The target was FliS, a flagellar secretion chaperone from Sphingomonadales. The site lay on its helices, where hydrophobic side chains sit among charged and polar ones.

Target sequence: MLDTLARPNGGAPNNTALQSYGRIALDARVAGASPHQLIAMLYQRLESLMREAHEAARFGNSARRLRATERALTIVDGLDTTLDMKRGGDVARALHEVYGLLRSRLLDGRAEGLGEAVNSVGEIRAAWVEMAAQLRGIAAN

The binder was a nanobody, with this starting sequence: DVQLQASGGGSVQAGGSLRLSCVASQNISRMILLGWYRQVPGSQRERVALIFFEKTIYAGSVEGRFTISRDNAKNSIYLQMNNLKPEDSAVYYCRALLGTTYWGQGTQVTVSS

Co-folded model of the target and the binder:
Amino acid sequence: MLDTLARPNGGAPNNTALQSYGRIALDARVAGASPHQLIAMLYQRLESLMREAHEAARFGNSARRLRATERALTIVDGLDTTLDMKRGGDVARALHEVYGLLRSRLLDGRAEGLGEAVNSVGEIRAAWVEMAAQLRGIAAN
Amino acid sequence: DVQLQASGGGSVQAGGSLRLSCVASQNISRMILLGWYRQVPGSQRERVALIFFEKTIYAGSVEGRFTISRDNAKNSIYLQMNNLKPEDSAVYYCRALLGTTYWGQGTQVTVSS
């Protein structure tokens, strides 16, 4: 987490990637959020953007769809690059596959595929939100 | 493409137990989300129990009575249901998420007073 989100001394080789990842880490720390809450917030934003792209595709609004797609891909890329493929085992590999599918559906831009992708993101988001809430509930007891 | 076959439903008296099984056509060890959901006619399908990041998550109404588990060698997901109540009566569906969502066909659970 820290190495991929820290600002490197002497600047980053890819400013776009640094902006995406640096903002995510800072937002979590400023809000006082746990890593689980950060991921849930990213999924909530991703779900909202993908729902916007889906709606725009249904109504034939290509400009709106492409803008939402660009923002969604930024979040997908951020989530994908923070995966610990060495320590995360089968779950990290499965998430990587999910992010590949999401990227494919966003680039393809057809309404049916986007709708299916929105549903999948929403289910994963709900699981993250519930996990974060249970951790807080355990502490309250 | 993943196919899910749910089984183990039936009729029991209140206080009884049932064990549901769900066999997947592919390796479940890489699934992000494995779960059991239930639905009564006229209602939305509701979440009962999930495995997510190797953590289990239960609906409040079943916590302490139901246990979700998996056997990766048998590509199977289970729901052990103890101390069953009439309000647990529903069609139970298993679910797996691997890039897309896959659903089983459902198995009926009926709990009589």
């Amino acid at each position: 987490m820290l190495d991929t989100l820290a600002r490197p001394n002497g600047g980053a080789p890819n400013n776009t990637a640094l902006q995406s990842y640096g903002r995510i880490a800072l937002d979590a720390r400023v809000a006082g959020a746990s890593p689980h809450q950060l991921i849930a917030m990213l999924y909530q934003r991703l779900e909202s953007l993908m729902r916007e792209a889906h709606e725009a595709a249904r109504f034939g609004n290509s400009a709106r769809r492409l803008r939402a797609t660009e923002r969604a891909l930024t979040i997908v890329d951020g989530l994908d690059t923070t995966l610990d493929m060495k320590r995360g085992g089968d779950v990290a590999r499965a998430l990587h596959e999910v992010y590949g599918l999401l990227r494919s559906r966003l680039l393809d831009g057809r309404a049916e595929g986007l709708g299916e992708a929105v549903n999948s993101v929403g289910e994963i988001r709900a699981a993250w939100v519930e996990m974060a809430a249970q951790l807080r509930g355990i502490a309250a007891n | 493409d993943v196919q899910l076959q749910a089984s183990g439903g039936g009729s029991v008296q209140a206080g009884g137990s049932l064990r549901l099984s769900c066999v997947a056509s592919q390796n479940i060890s890489r699934m992000i989300l494995l779960g059991w959901y239930r639905q009564v006619p006229g209602s939305q399908r509701e979440r009962v129990a999930l495995i997510f990041f190797e953590k289990t998550i239960y609906a409040g109404s079943v916590e302490g009575r139901f246990t979700i588990s998996r056997d990766n060698a048998k590509n199977s997901i289970y729901l052990q249901m103890n101390n069953l109540k009439p309000e647990d009566s529903a069609v139970y569906y298993c679910r797996a998420l691997l890039g897309t969502t896959y659903w089983g066909q459902g198995t009926q659970v009926t709990v009589s007073s």

All structures and binding outcomes here were predicted by computer, and none was measured. Each design mutated the baseline, meaning the best binder up to that point, and was compared with it. Residues are numbered sequentially along each chain rather than by an antibody scheme.

## Design 1: F53->M

F53->M, in CDR2, was expected to make little difference. Phenylalanine had rested against target V91, L95 and W128, and methionine kept those partners while reaching target A17. Binder S29 lost its hydrogen bond to target D90. A flexible hydrophobic chain seemed an adequate substitute for the ring, but the baseline stayed unchanged.

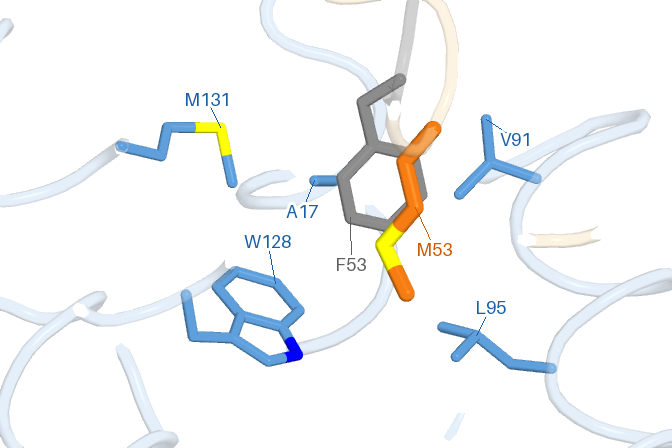
F53->M near target A17, V91, L95 and W128, with the old side chain gray, the new one orange and target residues blue. Each close-up shows one of several predicted models, with close polar atoms joined by dashes; a bond that most other predictions lack is treated as absent in the text.

## Design 2: R30->S/F53->A/T56->P

R30->S/F53->A/T56->P was expected neither to help nor to hurt, and was not kept. Binder positions 30 and 56 only grazed the target before and after. Alanine at 53 touched target A17 and V91 but gave up L95 and W128. The ring therefore looked dispensable, though the accompanying mutations could have masked a cost.

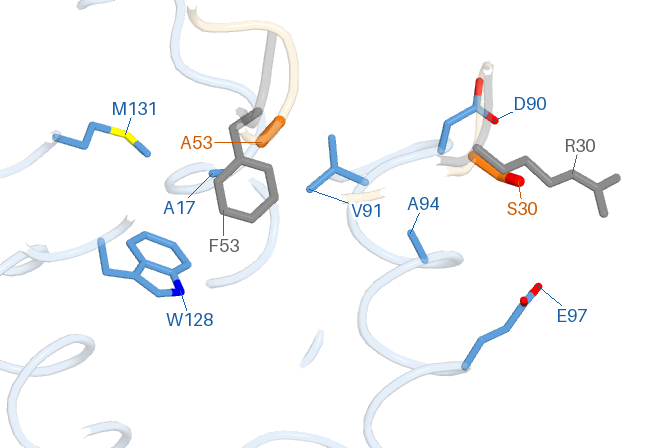
F53->A and R30->S with target A17, V91, A94, E97 and W128.

## Design 3: L97->I

In CDR3, L97->I was expected to hurt. Leucine had lain against target I124, whereas the isoleucine variant could not be placed reliably on the target. Branching closer to the backbone may have fitted poorly, although there were no dependable contacts to confirm this. Leucine stayed.

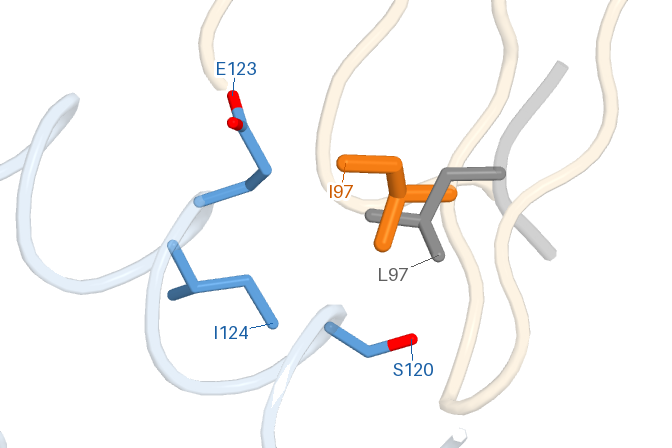
L97->I beside target S120, E123 and I124.

## Design 4: G99->V

G99->V was expected to help, and it entered the baseline. This CDR3 glycine had only brushed the target. Valine settled against target V98, L101 and A117, and its backbone hydrogen-bonded to target S120. Covering that hydrophobic patch probably outweighed losses elsewhere, including the bond from binder S29 to target D90.

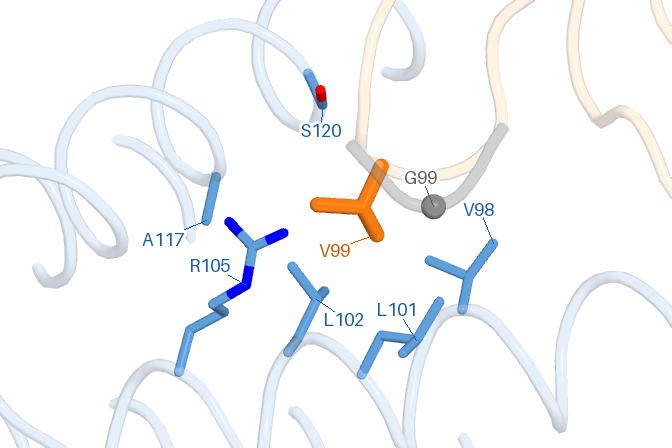
G99->V among target V98, L101, A117 and S120.

## Design 5: L33->F/K55->W/T100->Y

Together, L33->F/K55->W/T100->Y were expected to hurt badly. In the baseline, binder L33 met target E123, binder K55 met target M131, and binder T100 hydrogen-bonded to target E116. With aromatic rings at all these positions, no trustworthy complex emerged. Excess bulk was a plausible cause, but this design could not single out a mutation, and it was dropped.

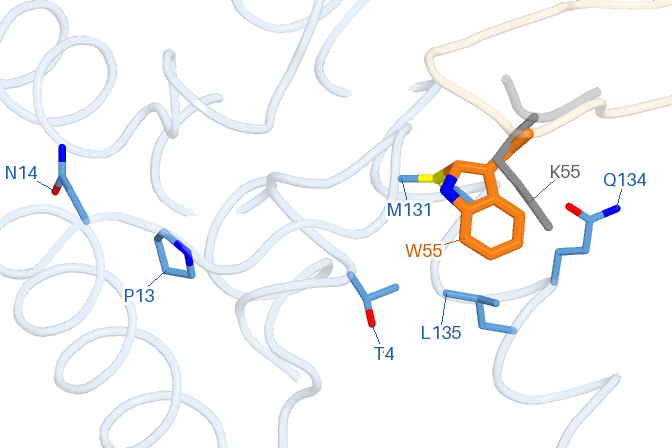
K55->W with target residues including M131, Q134 and L135.

## Design 6: L33->F

On its own, L33->F was expected to hurt and was discarded. The CDR1 leucine had touched target E123, and phenylalanine added target I124 and A127. However, binder V99 lost its backbone bond to target S120, and binder I32 left target A94. The ring may have won its contacts by displacing other parts of the interface.

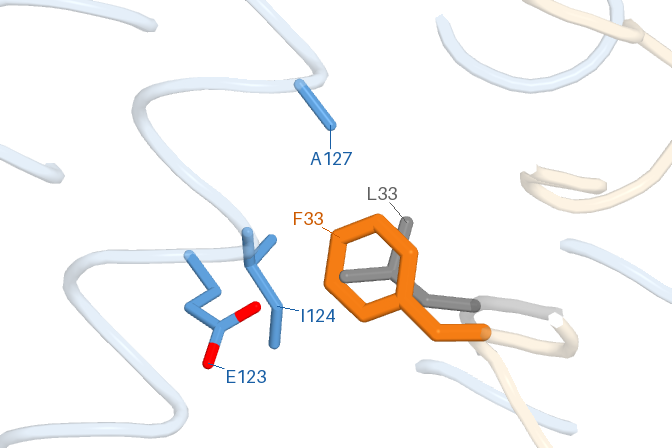
L33->F against target E123, I124 and A127.

## Design 7: L98->R

The CDR3 mutation L98->R was expected to help. Leucine had leaned on target E97, V98 and L101, while arginine formed a salt bridge with target E97. Binder L97 also regained target I124. A long, positive side chain apparently suited this acidic border of the hydrophobic patch, and arginine was carried forward.

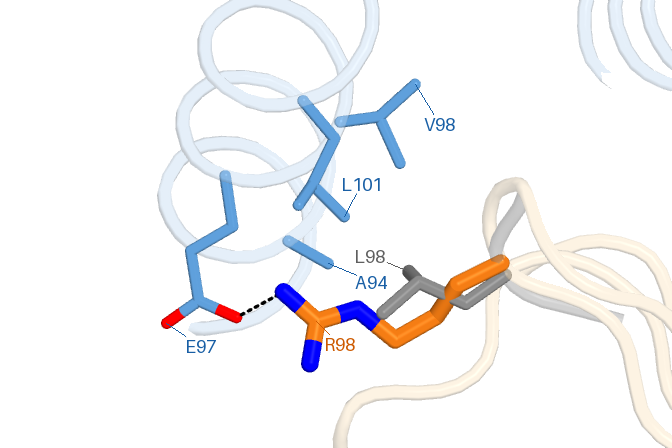
L98->R near target A94, E97, V98 and L101.

## Design 8: T100->Y

T100->Y was expected to hurt, so threonine remained in CDR3. Both residues hydrogen-bonded to target R105 and E116, and tyrosine added packing against that arginine. Next door, though, binder V99 lost target L102 and A117, suggesting that the larger residue disturbed the valine's seating.

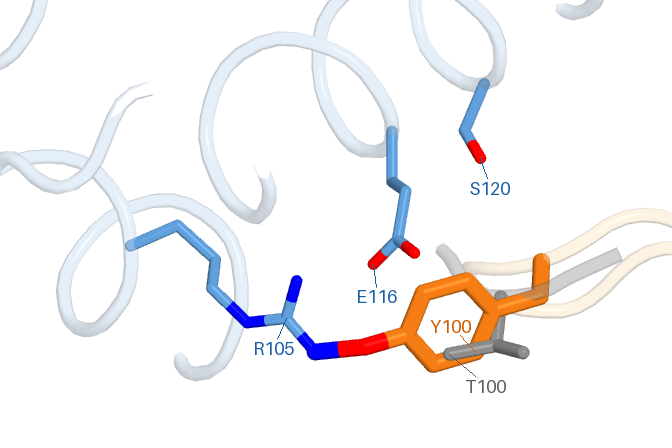
T100->Y beside target R105, E116 and S120.

## Design 9: R95->N

R95->N was expected to hurt and was set aside. The CDR3 arginine had formed a salt bridge with target E123, but asparagine found no stable partner. Binder T100 also lost its hold on target E116. The shorter, neutral side chain presumably lacked the reach and charge to secure the loop.

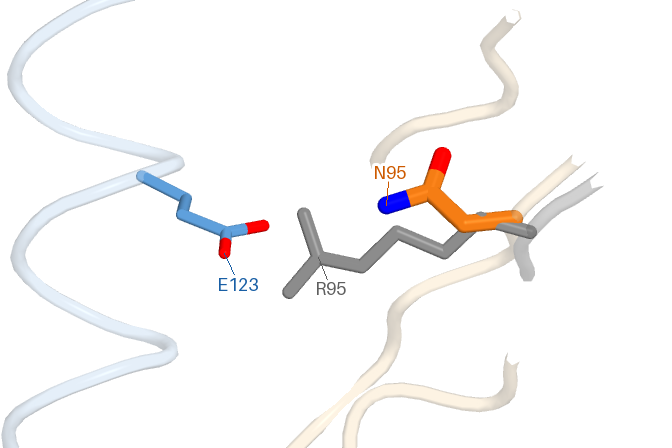
R95->N facing target E123.

## Design 10: R98->V

With R98->V, the change was expected to hurt severely. It removed the arginine that paired with target E97, and no reliable binding arrangement was found. Short, uncharged valine could not supply that salt bridge, which likely contributed. The baseline kept arginine.

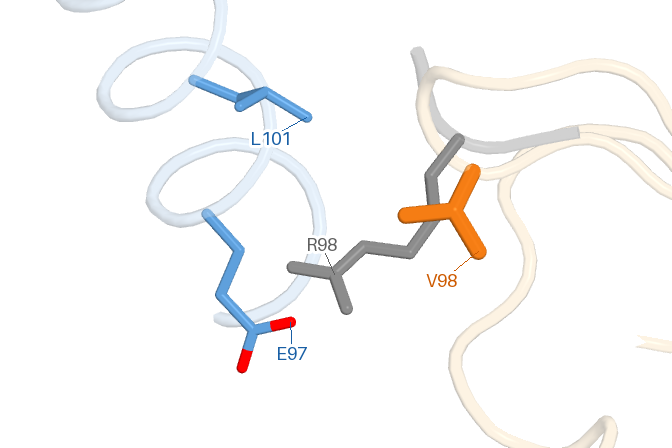
R98->V near target E97 and L101.

## Design 11: R30->K

The conservative CDR1 swap R30->K was expected to hurt. Arginine had contacted target E97, and lysine did so with an added salt bridge, while binder F53 lost target A17. These contacts did not clearly explain the outcome. Lysine was not adopted.

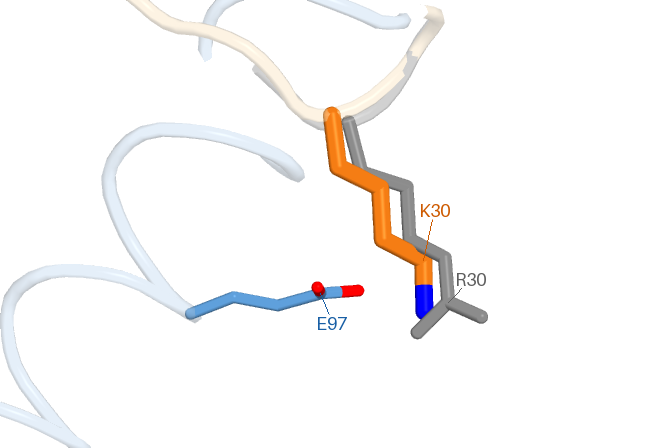
R30->K beside target E97.

## Design 12: F52->W

F52->W was expected to hurt, leaving phenylalanine in CDR2. Either ring nestled against target I124, A127, W128 and M131. With tryptophan, however, binder L33, L97 and V99 lost contact with target E123, I124 and L102, respectively. The larger ring gained no partners and may have nudged the other loops away.

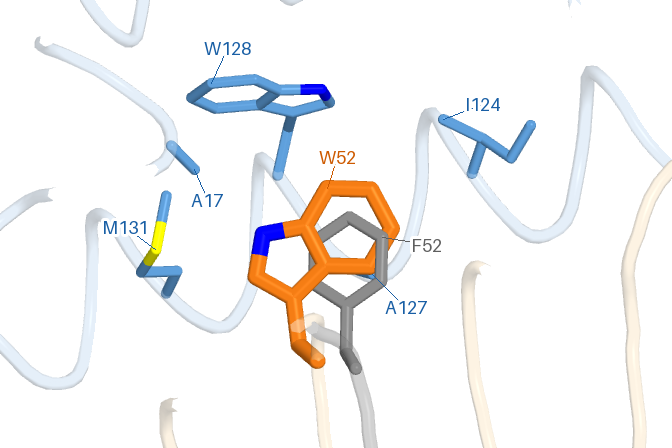
F52->W among target I124, A127, W128 and M131.

## Design 13: R98->G

Removing the side chain through R98->G was expected to hurt greatly. The salt bridge to target E97 vanished, glycine scarcely reached target V98, and binder V99 lost target L102 and A117. Arginine, which was retained, may thus have both supplied charge and helped position its neighbor.

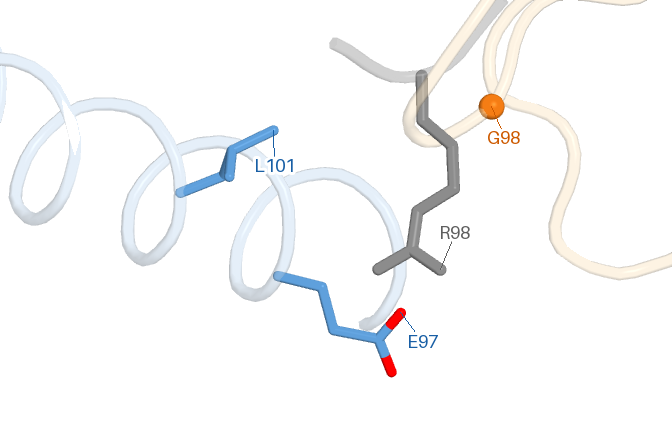
R98->G near target E97 and L101.

## Design 14: T101->V

T101->V was expected to help and joined the baseline. This CDR3 threonine had only skimmed target E116 and S120, and the similarly shaped but nonpolar valine skimmed just the glutamate. Elsewhere, binder T56 gained a backbone hydrogen bond to target Q134, while binder R95 lost packing against target E123. Local contacts did not explain the benefit, which may have been indirect.

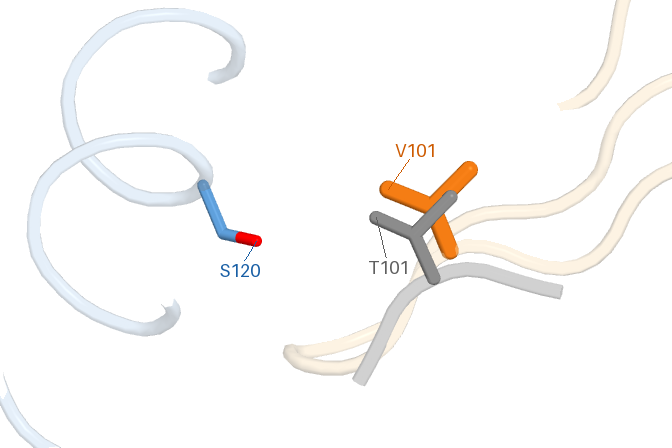
T101->V beside target S120.

## Design 15: L33->F

On the updated baseline, L33->F was expected to hurt badly. Phenylalanine again extended beyond leucine's contact with target E123 to target I124 and A127. This time binder I32 lost target L95, binder F52 lost target W128, and the binder's framework residue R47 lost its salt bridge to target E130. Crowding again seemed likely, and leucine stayed.

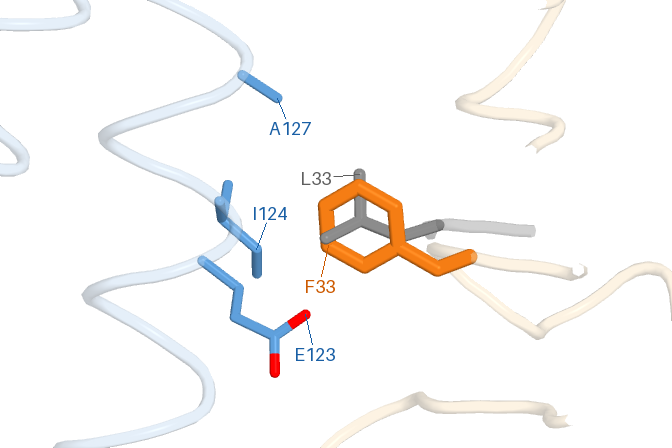
L33->F with target E123, I124 and A127.

## Design 16: S29->P

S29->P was expected to leave binding about the same. Serine and proline each made only glancing contact with target A94, so this edge of CDR1 appeared to tolerate a stiffer backbone without profiting from it. The baseline did not change.

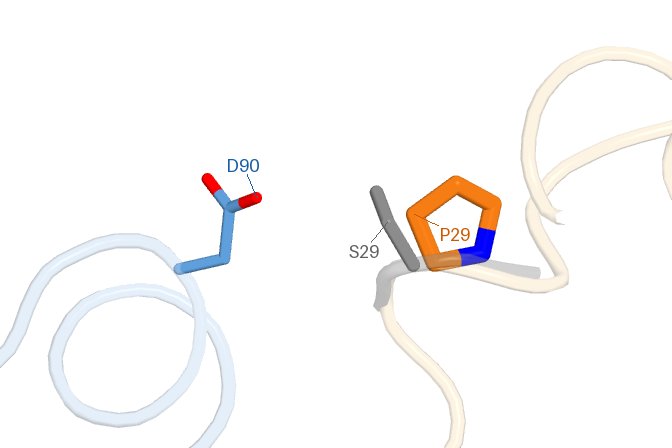
S29->P near target D90.

## Design 17: R30->T/I32->V/K55->F

The combination R30->T/I32->V/K55->F was expected to help and became the baseline. In CDR1, threonine still touched target E97, without the salt bridge arginine had by then formed. Valine kept target V98 and I124 but relinquished A94 and L95. In CDR2, phenylalanine preserved lysine's contact with target M131 and added L135, a nonpolar pairing that plausibly suited the ring. Binder V99 also gained target V98, while binder R47 lost its salt bridge. No mutation was tested alone, so none could take the credit.

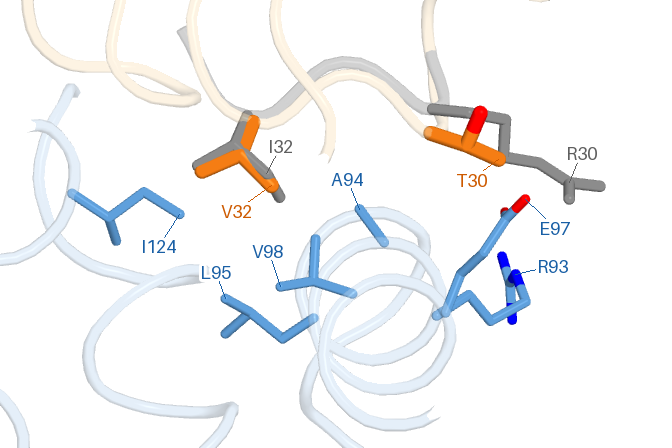
I32->V and R30->T near target A94, L95, E97, V98 and I124.

## Design 18: E54->N

Little change was expected from E54->N, and it was not kept. The CDR2 glutamate had rested on target T16 and hydrogen-bonded to the backbone of target T16 and A17. Asparagine still bonded to target T16, suggesting that a negative charge was not essential here.

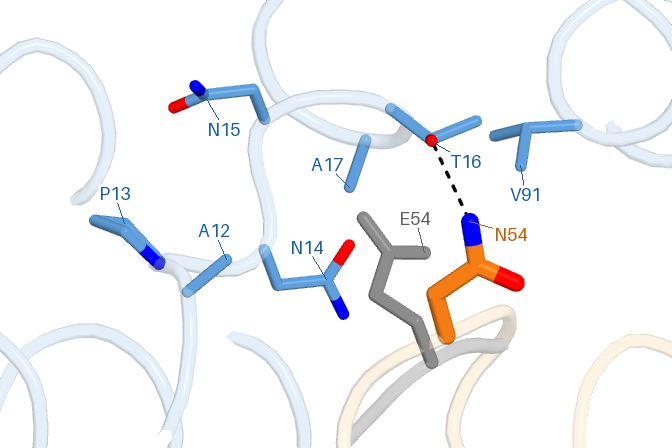
E54->N near target N15, T16, A17 and V91.

## The resulting binder

Design 17 was the best overall, carrying R30->T/I32->V/K55->F/L98->R/G99->V/T101->V. Relative to the start, these mutations together were expected to help greatly, and the interface was predicted with confidence.

Final sequence: DVQLQASGGGSVQAGGSLRLSCVASQNISTMVLLGWYRQVPGSQRERVALIFFEFTIYAGSVEGRFTISRDNAKNSIYLQMNNLKPEDSAVYYCRALRVTVYWGQGTQVTVSS

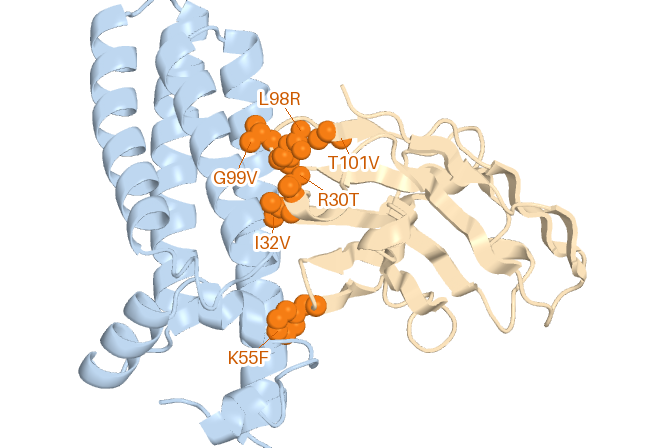
The whole final complex, with the target pale blue, the binder pale orange and side chains that differ from the start as orange spheres.

## What FliS wanted from a binder

The predictions favored closely fitted hydrophobic contacts bordered by complementary charges. In CDR3, they favored arginines at 95 and 98 to pair with target E123 and E97, leucine at 97 against target I124, and valine at 99 on the patch around target V98 and L101. A compact polar threonine suited binder position 100, and valine was preferred at 101 for less obvious reasons.

In the other loops, binder L33 and F52 covered the helix around target I124. Binder T30, V32 and F55 were favored as a group, while positions 29, 53 and 54 tolerated the substitutions tried.

The changes to avoid, according to the predictions, were larger rings at binder positions 33, 52 and 100, short neutral residues at 95 and 98, isoleucine at 97 and lysine at 30. Extra contacts at a mutated residue were a poor guide when its neighbors lost theirs.